# Designing a nanobody against a DUF5615 family PIN-like protein

The target is a DUF5615 family PIN-like protein from the Terrabacteria group.

Target sequence: MLRLLSDENFNGDIVRGLFLRQPDLDLVRVQDVGLRKVDDQAILDWAANNERILLTHDRATMPDFAYERLARGEQMAGLFVVNDRMPVRQVIDELLLLIDCSEQPEWKGVVLYLPL

Starting nanobody, numbered sequentially along the chain: QVQLVESGGGLVQPGGSLRLSCAASGSLSNYAAYGWYRQAPGKQRELVAHIIGDRITKYADSVKGRFTISRDNAKNTVYLQMNSLKPEDTAVYYCNERVRVSAGGYYYRAELYDSWGQGTQVTVSS

The predicted pose of the binder on its target:
């Protein structure tokens, strides 16, 4: 089971749909863990310290911050960059595939783009 | 449910190569993982490699750089190319499909189903 963190602007319909399909999903939202309106570097730092893979729609800046962390030798549990134009059903299906068929350590230091 | 049939096993000398094939009874799914597992006598079955959907590949540390998993959707077949074989690679190799199945429209009752082939013996001996 993957341990996930969704950023503040991540589509709530995706999160709700994931929980409908997987009620025991280990996903927390940034806004629910006291990280509301925190900059991207602090979100990545928190995610790394809490061993959570970050879900984001931000393909403009979040990947750059992730790669900067890796270049400094800092830890990252993983980053999934989800295209915000994907149909919600497709995102849920692809995320469930990853949740079902992969293990948390496989994503250390990885930036993955969806659609797959 | 899918049926999986492995082939391509055999006896090979250390340093040799084999290509395992796993023929599926139907189309390969982009919402499944396909894997190769192996079990040596007296050992637990262990993951060798898997391909998630049609592009994400993962390998056990013991086989990285020597084995390559791939899939051919037109032939409904998953392959394991095994190079630089070692005696410790001797095992029965099993093909697996893992897929999420929803039970009658009850989303909270969805389960992961594993389908297994019957296995193919690989023996690496000098």
């Amino acid at each position: 089971m993957l341990r996930l963190l969704s950023d503040e602007n991540f589509n709530g319909d995706i999160v709700r749909g994931l929980f409908l399909r997987q009620p025991d999903l280990d996903l927390v939202r940034v806004q629910d863990v006291g990280l509301r309106k925190v900059d991207d570097q602090a979100i990545l730092d928190w995610a790394a310290n809490n061993e959570r893979i970050l879900l984001t729609h931000d393909r403009a800046t979040m990947p750059d911050f992730a790669y900067e962390r890796l270049a400094r030798g800092e830890q990252m549990a993983g980053l999934f960059v989800v295209n915000d134009r994907m149909p919600v059903r497709q995102v849920i299906d692809e995320l469930l595939l990853l949740i079902d068929c992969s293990e948390q350590p496989e994503w250390k230091g990885v930036v993955l783009y969806l659609p797959l | 449910q899918v049926q999986l049939v492995e082939s391509g096993g055999g006896l090979v000398q250390p340093g040799g190569s084999l290509r395992l094939s796993c023929a599926a009874s139907g189309s390969l799914s982009n919402y499944a993982a396909y894997g190769w597992y192996r079990q040596a006598p007296g050992k637990q079955r262990e993951l060798v490699a898997h391909i998630i959907g049609d592009r994400i590949t993962k390998y056990a540390d013991s086989v990285k750089g020597r084995f390559t998993i791939s899939r051919d959707n037109a032939k409904n077949t998953v392959y394991l190319q095994m190079n630089s074989l070692k005696p410790e690679d001797t095992a029965v190799y099993y093909c697996n499909e893992r897929v999420r199945v929803s039970a009658g429209g009850y989303y909270y009752r969805a389960e992961l189903y594993d389908s297994w082939g019957q296995g193919t013996q690989v023996t690496v001996s000098s």

Every structure and outcome here is computed, and none comes from a binding measurement.

## CDR3 beside the target's R21 and D100

The first design carries R100->G/Y108->F, and its predicted affinity is far lower. In the parent, meaning the best design so far, binder R100 forms a salt bridge with target D100, hydrogen-bonds to target Q22 and the backbone of R21, and rests against L96. Binder Y108 only grazes target L20 and P23. The mutant cannot be placed reliably on the target. Losing the arginine side chain is the likelier cause, although this design does not separate the mutations.

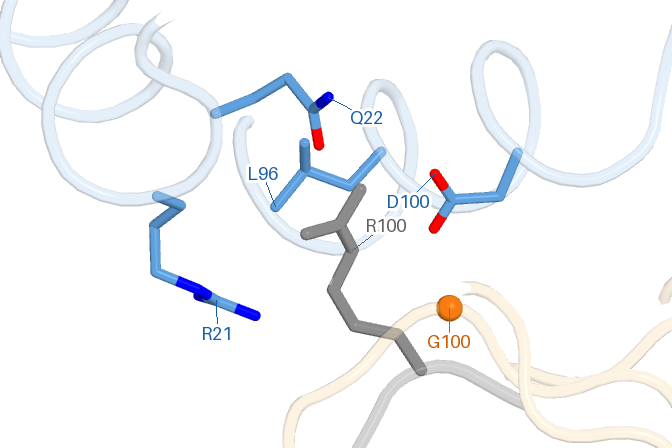
R100->G laid onto the parent's pose, with the old side chain in gray, the new residue in orange and target R21, Q22, L96 and D100 in blue. Dashes in these pictures mark polar contacts in a single prediction; the text goes by what most predictions agree on, which may be fewer bonds.

R100->E on its own is predicted to destabilize the complex severely, leaving no dependable binding orientation. Glutamate puts a negative charge where arginine pairs with target D100, so attraction presumably turns into repulsion. Removing the positive charge near target R21 evidently does not compensate.

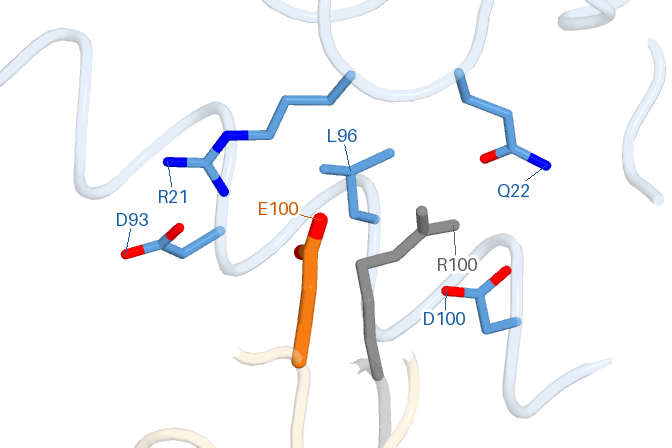
R100->E beside target R21, Q22, D93, L96 and D100.

With R100->H, the design comes out far behind in the prediction, again without a settled pose. Histidine can form hydrogen bonds, but it is shorter than arginine and mostly uncharged at neutral pH. It probably cannot replace the salt bridge or span the same partners.

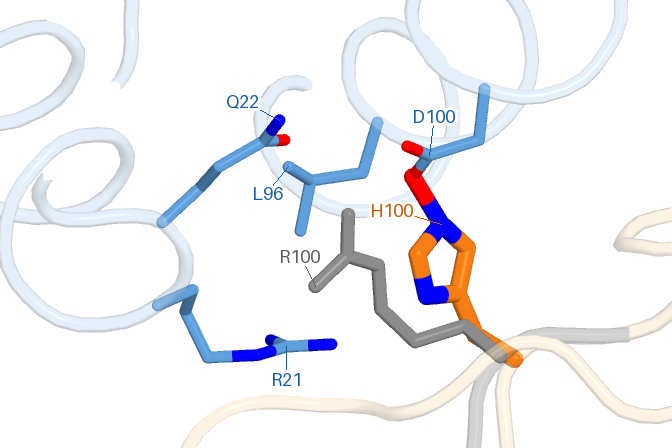
R100->H among target R21, Q22, L96 and D100.

## CDR1 and CDR2 along the target's L97 helix

G53->I in CDR2 is predicted to diminish binding sharply. The parent's glycine sits at the edge of contact with target L97, and the mutant has no trustworthy pose to compare. A branched side chain may not fit here, or the loop may need a backbone conformation that glycine adopts more easily.

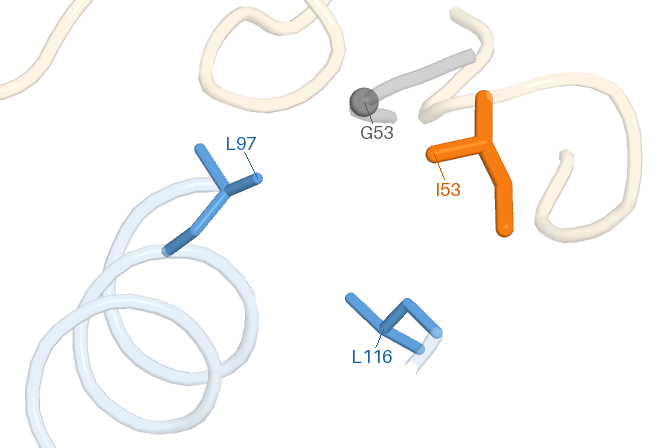
G53->I near target L97 and L116.

For Y31->R/A33->P in CDR1, the modelled interaction gets much weaker. Binder Y31 lies against target D93 and binder A33 against target C101, whereas the mutant's position is uncertain. Arginine could in principle pair with D93, but it gives up the flat ring, while proline restricts the backbone and removes an amide hydrogen. Either or both could be responsible.

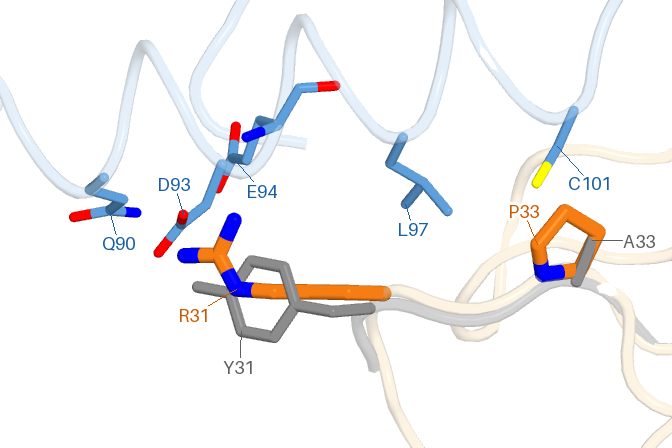
Y31->R/A33->P laid onto the parent's pose, with target Q90, D93, E94, L97 and C101.

## Binder positions 58 and 112, facing target E106 and D100

K58->Y is predicted to boost binding, and this design becomes the parent. Both side chains lie against target E106. Despite their opposite charges, the lysine makes no salt bridge with that glutamate in the model. A broad, rigid ring may simply offer a better contact surface than a flexible chain.

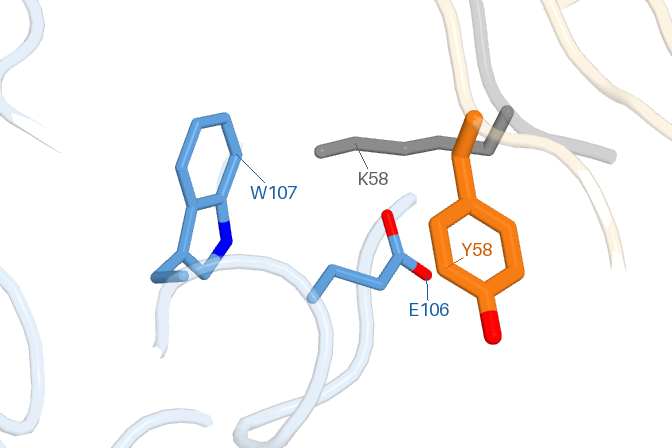
K58->Y next to target E106 and W107.

Adding L112->Y lowers predicted affinity. The binder's leucine sits snugly against target D100, but tyrosine hardly meets it. Binder R100 also loses its hydrogen bond to the backbone of target R21 and lies near that residue's positive charge. New contacts, binder H50 against target E106 and a salt bridge from binder R98 to target E103, do not make up the difference. The larger ring seems to disturb how CDR3 sits.

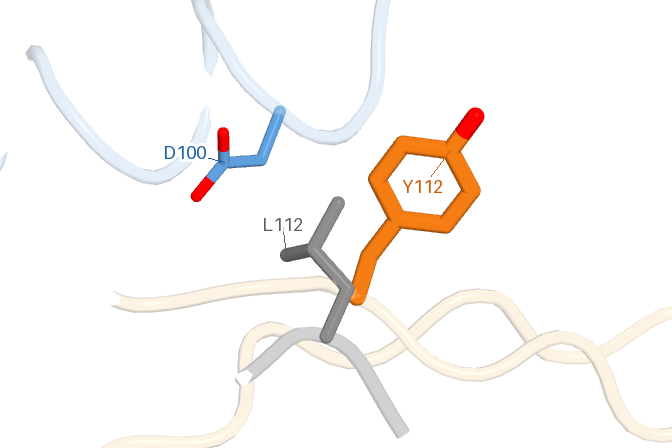
Binder L112->Y beside target D100.

Y58->K/L112->D falls far behind in the prediction and yields no reliable pose. Because position 58 reverts to lysine, this is just the starting design with L112->D. The starting design does dock, which points to aspartate as the reason the pose is lost. It replaces a nonpolar neighbour of target D100 with a charge likely to repel it.

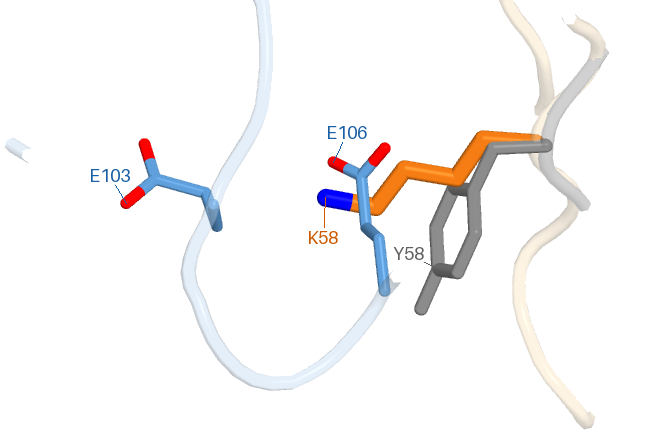
Y58->K laid onto the parent's pose, with target E103 and E106.

With N30->S/Y58->W, the modelled interaction gets stronger, and both mutations are carried forward. Binder position 30 only brushes target L97 before and after, while tryptophan takes over tyrosine's contact with target E106. The larger aromatic surface is a plausible explanation, but the partners are unchanged and neither mutation is tested alone.

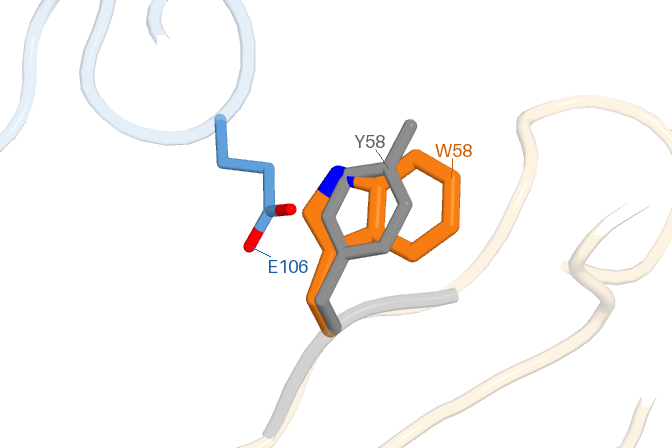
Y58->W against target E106.

L112->Y, now in the S30/W58 parent, gives a much lower predicted affinity. Tyrosine again keeps only a marginal contact with target D100, and this time binder H50 loses a hydrogen bond to the backbone of target C101. A setback in both backgrounds suggests that the ring itself fits this spot poorly.

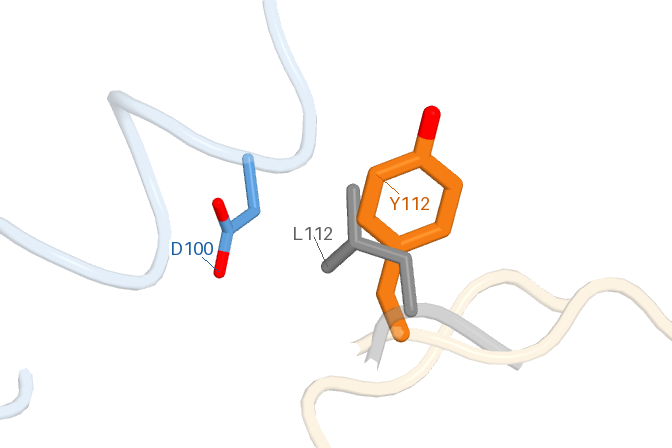
Binder L112->Y in the S30/W58 background, with target D100.

## CDR3 around the target's D100 and C101

R98->H is predicted to destabilize the complex greatly. Locally it looks attractive, since histidine keeps arginine's contact with target C101 and adds a hydrogen bond to the backbone of target D100. Elsewhere, however, binder Y31 leaves target D93, and binder H50 and R100 lose their hydrogen bonds to the backbones of target C101 and R21, respectively. The shorter side chain may gain its bond at the price of shifting the wider interface.

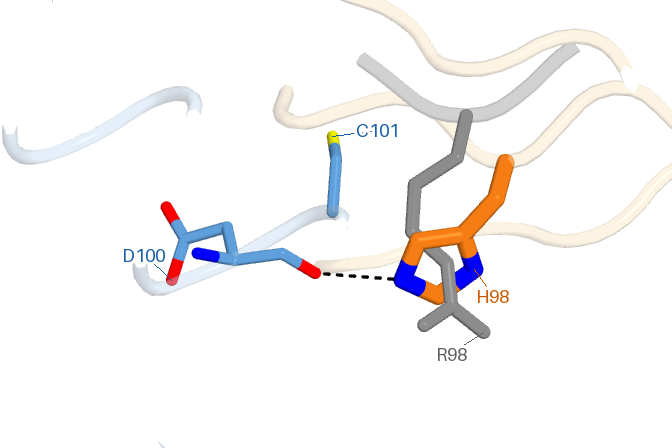
R98->H beside target D100 and C101.

L112->I comes out about level in the prediction, so the parent keeps leucine. Isoleucine preserves the contact with target D100, and binder I56 picks up one with target W107 without a clear benefit. Compared with tyrosine and aspartate, an aliphatic side chain of leucine's size appears well tolerated.

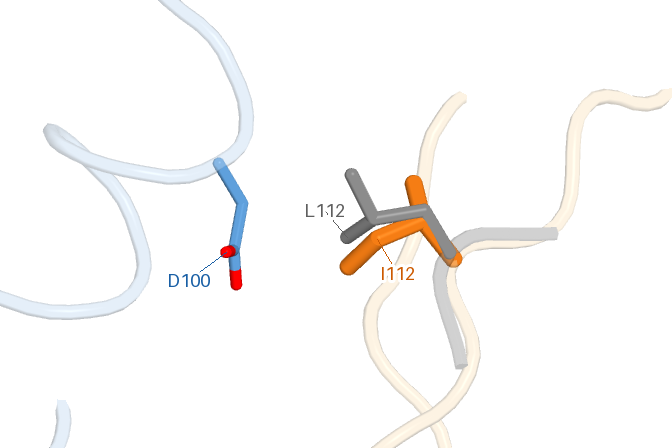
Binder L112->I against target D100.

R100->N makes the modelled interaction far weaker. Asparagine hydrogen-bonds to target D100, but the salt bridge is gone, along with the links to target R21, Q22 and L96. Binder A110 gains a backbone-to-backbone hydrogen bond with target R21, and binder I56 meets target W107, yet these do not rescue it. A short, neutral side chain apparently cannot stand in for arginine's reach and charge.

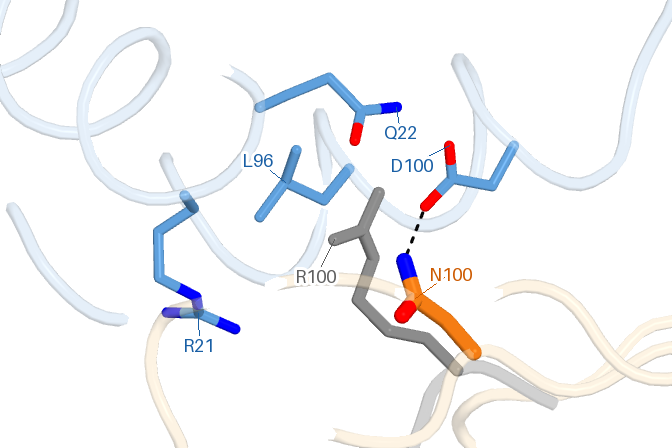
R100->N with target R21, Q22, L96 and D100.

## CDR2 and neighbouring loops, from the target's L97 to L116

W58->F raises predicted affinity and gives the new parent. Phenylalanine stays against target E106 and also reaches W107. Binder I56 gains contacts with target W107 and L112, while binder R55 loses its contact with target L116. The smaller ring may let CDR2 settle more closely onto this hydrophobic patch, so aromatic size alone does not explain position 58.

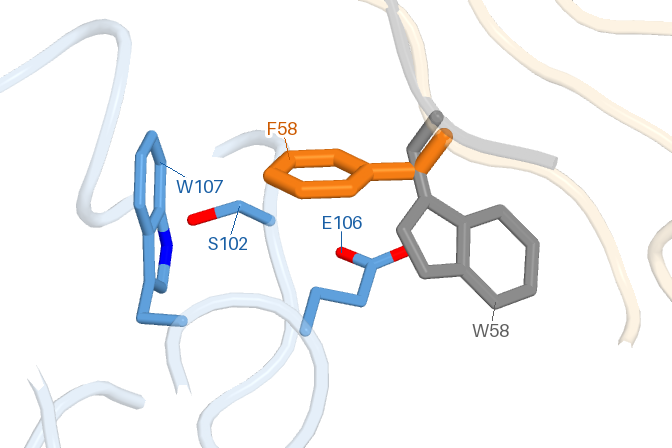
W58->F near target S102, E106 and W107.

G53->L/R100->F is predicted to diminish binding drastically, and no convincing pose emerges. Phenylalanine cannot supply the salt bridge or side-chain hydrogen bonds of binder R100, and leucine adds bulk where glycine just skims target L97. Earlier single mutations at both positions also come out far behind, so both changes may contribute.

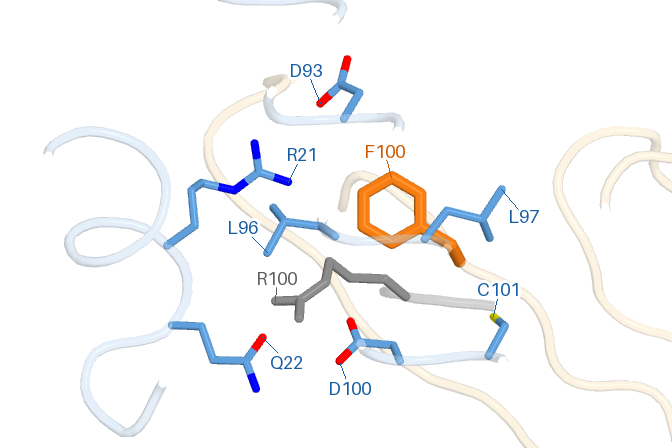
R100->F with target R21, Q22, D93, L96, L97, D100 and C101.

A32->G/I56->Q comes out far behind the parent in the prediction. Binder position 32 stays peripheral, adding a faint contact with target C101 to the one with L97. Glutamine at 56 still meets target W107 and L112 but loses L116, and it brings a polar amide to a nonpolar patch.

The changes spread further. Binder Y31 and F58 lose target D93 and W107, respectively, and binder R100 loses its bond to the backbone of target R21. In exchange, R100 meets target C101, binder R55 hydrogen-bonds to the backbone of target L116, and the backbone of binder Y106 bonds to target R21. Poorer hydrophobic contact at 56 and a more flexible CDR1 are both plausible causes, and this design cannot distinguish them.

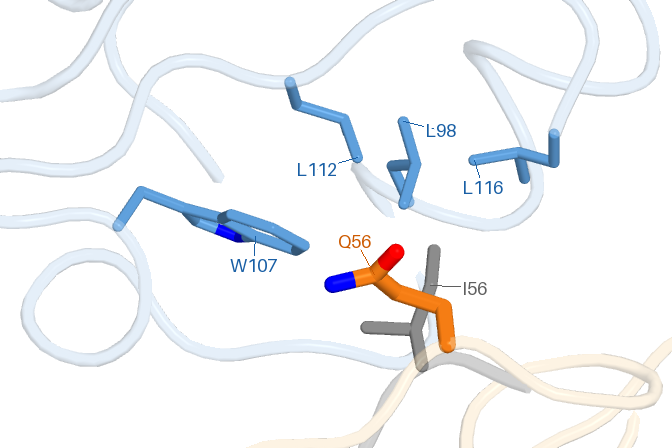
I56->Q among target L98, W107, L112 and L116.

## The whole interface

The best design overall is the one produced by W58->F. It differs from the start by N30->S/K58->F, has a confidently modelled interface, and has a far higher predicted affinity than the starting nanobody.

Final sequence: QVQLVESGGGLVQPGGSLRLSCAASGSLSSYAAYGWYRQAPGKQRELVAHIIGDRITFYADSVKGRFTISRDNAKNTVYLQMNSLKPEDTAVYYCNERVRVSAGGYYYRAELYDSWGQGTQVTVSS

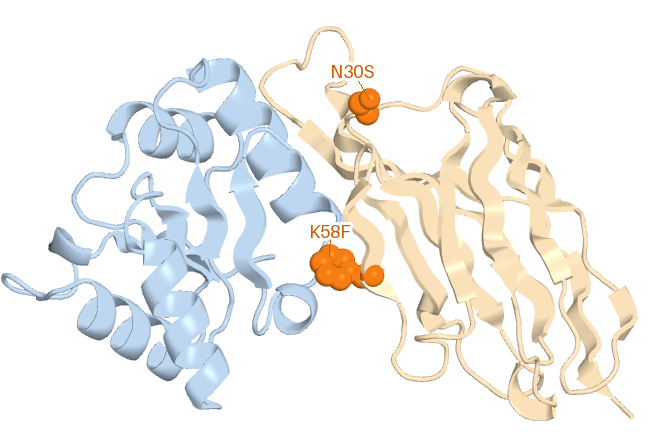
The final complex, with the target in pale blue, the binder in pale orange and the changed side chains, S30 and F58, as orange spheres.

In CDR3, the predictions favor arginine at binder position 100, long enough to link target D100, Q22, L96 and the R21 backbone. They also favor arginine over histidine at 98, against target C101, and leucine or isoleucine at 112, against target D100.

In CDR2, they favor an aromatic residue at 58, with phenylalanine the best of those tried against target E106 and W107. The best design also keeps hydrophobic I56 on target W107, L112 and L116, I52 on target L97, C101 and S102, and H50 hydrogen-bonded to target E106. In CDR1, Y31 and A33 lie against target D93 and C101. None of these retained residues is tested alone, and neither is S30.

The predictions argue against shorter, neutral or acidic replacements for R100, tyrosine or aspartate at binder position 112, and a bulky side chain in place of G53. They also disfavor gaining a local hydrogen bond at the expense of established contacts elsewhere on the interface.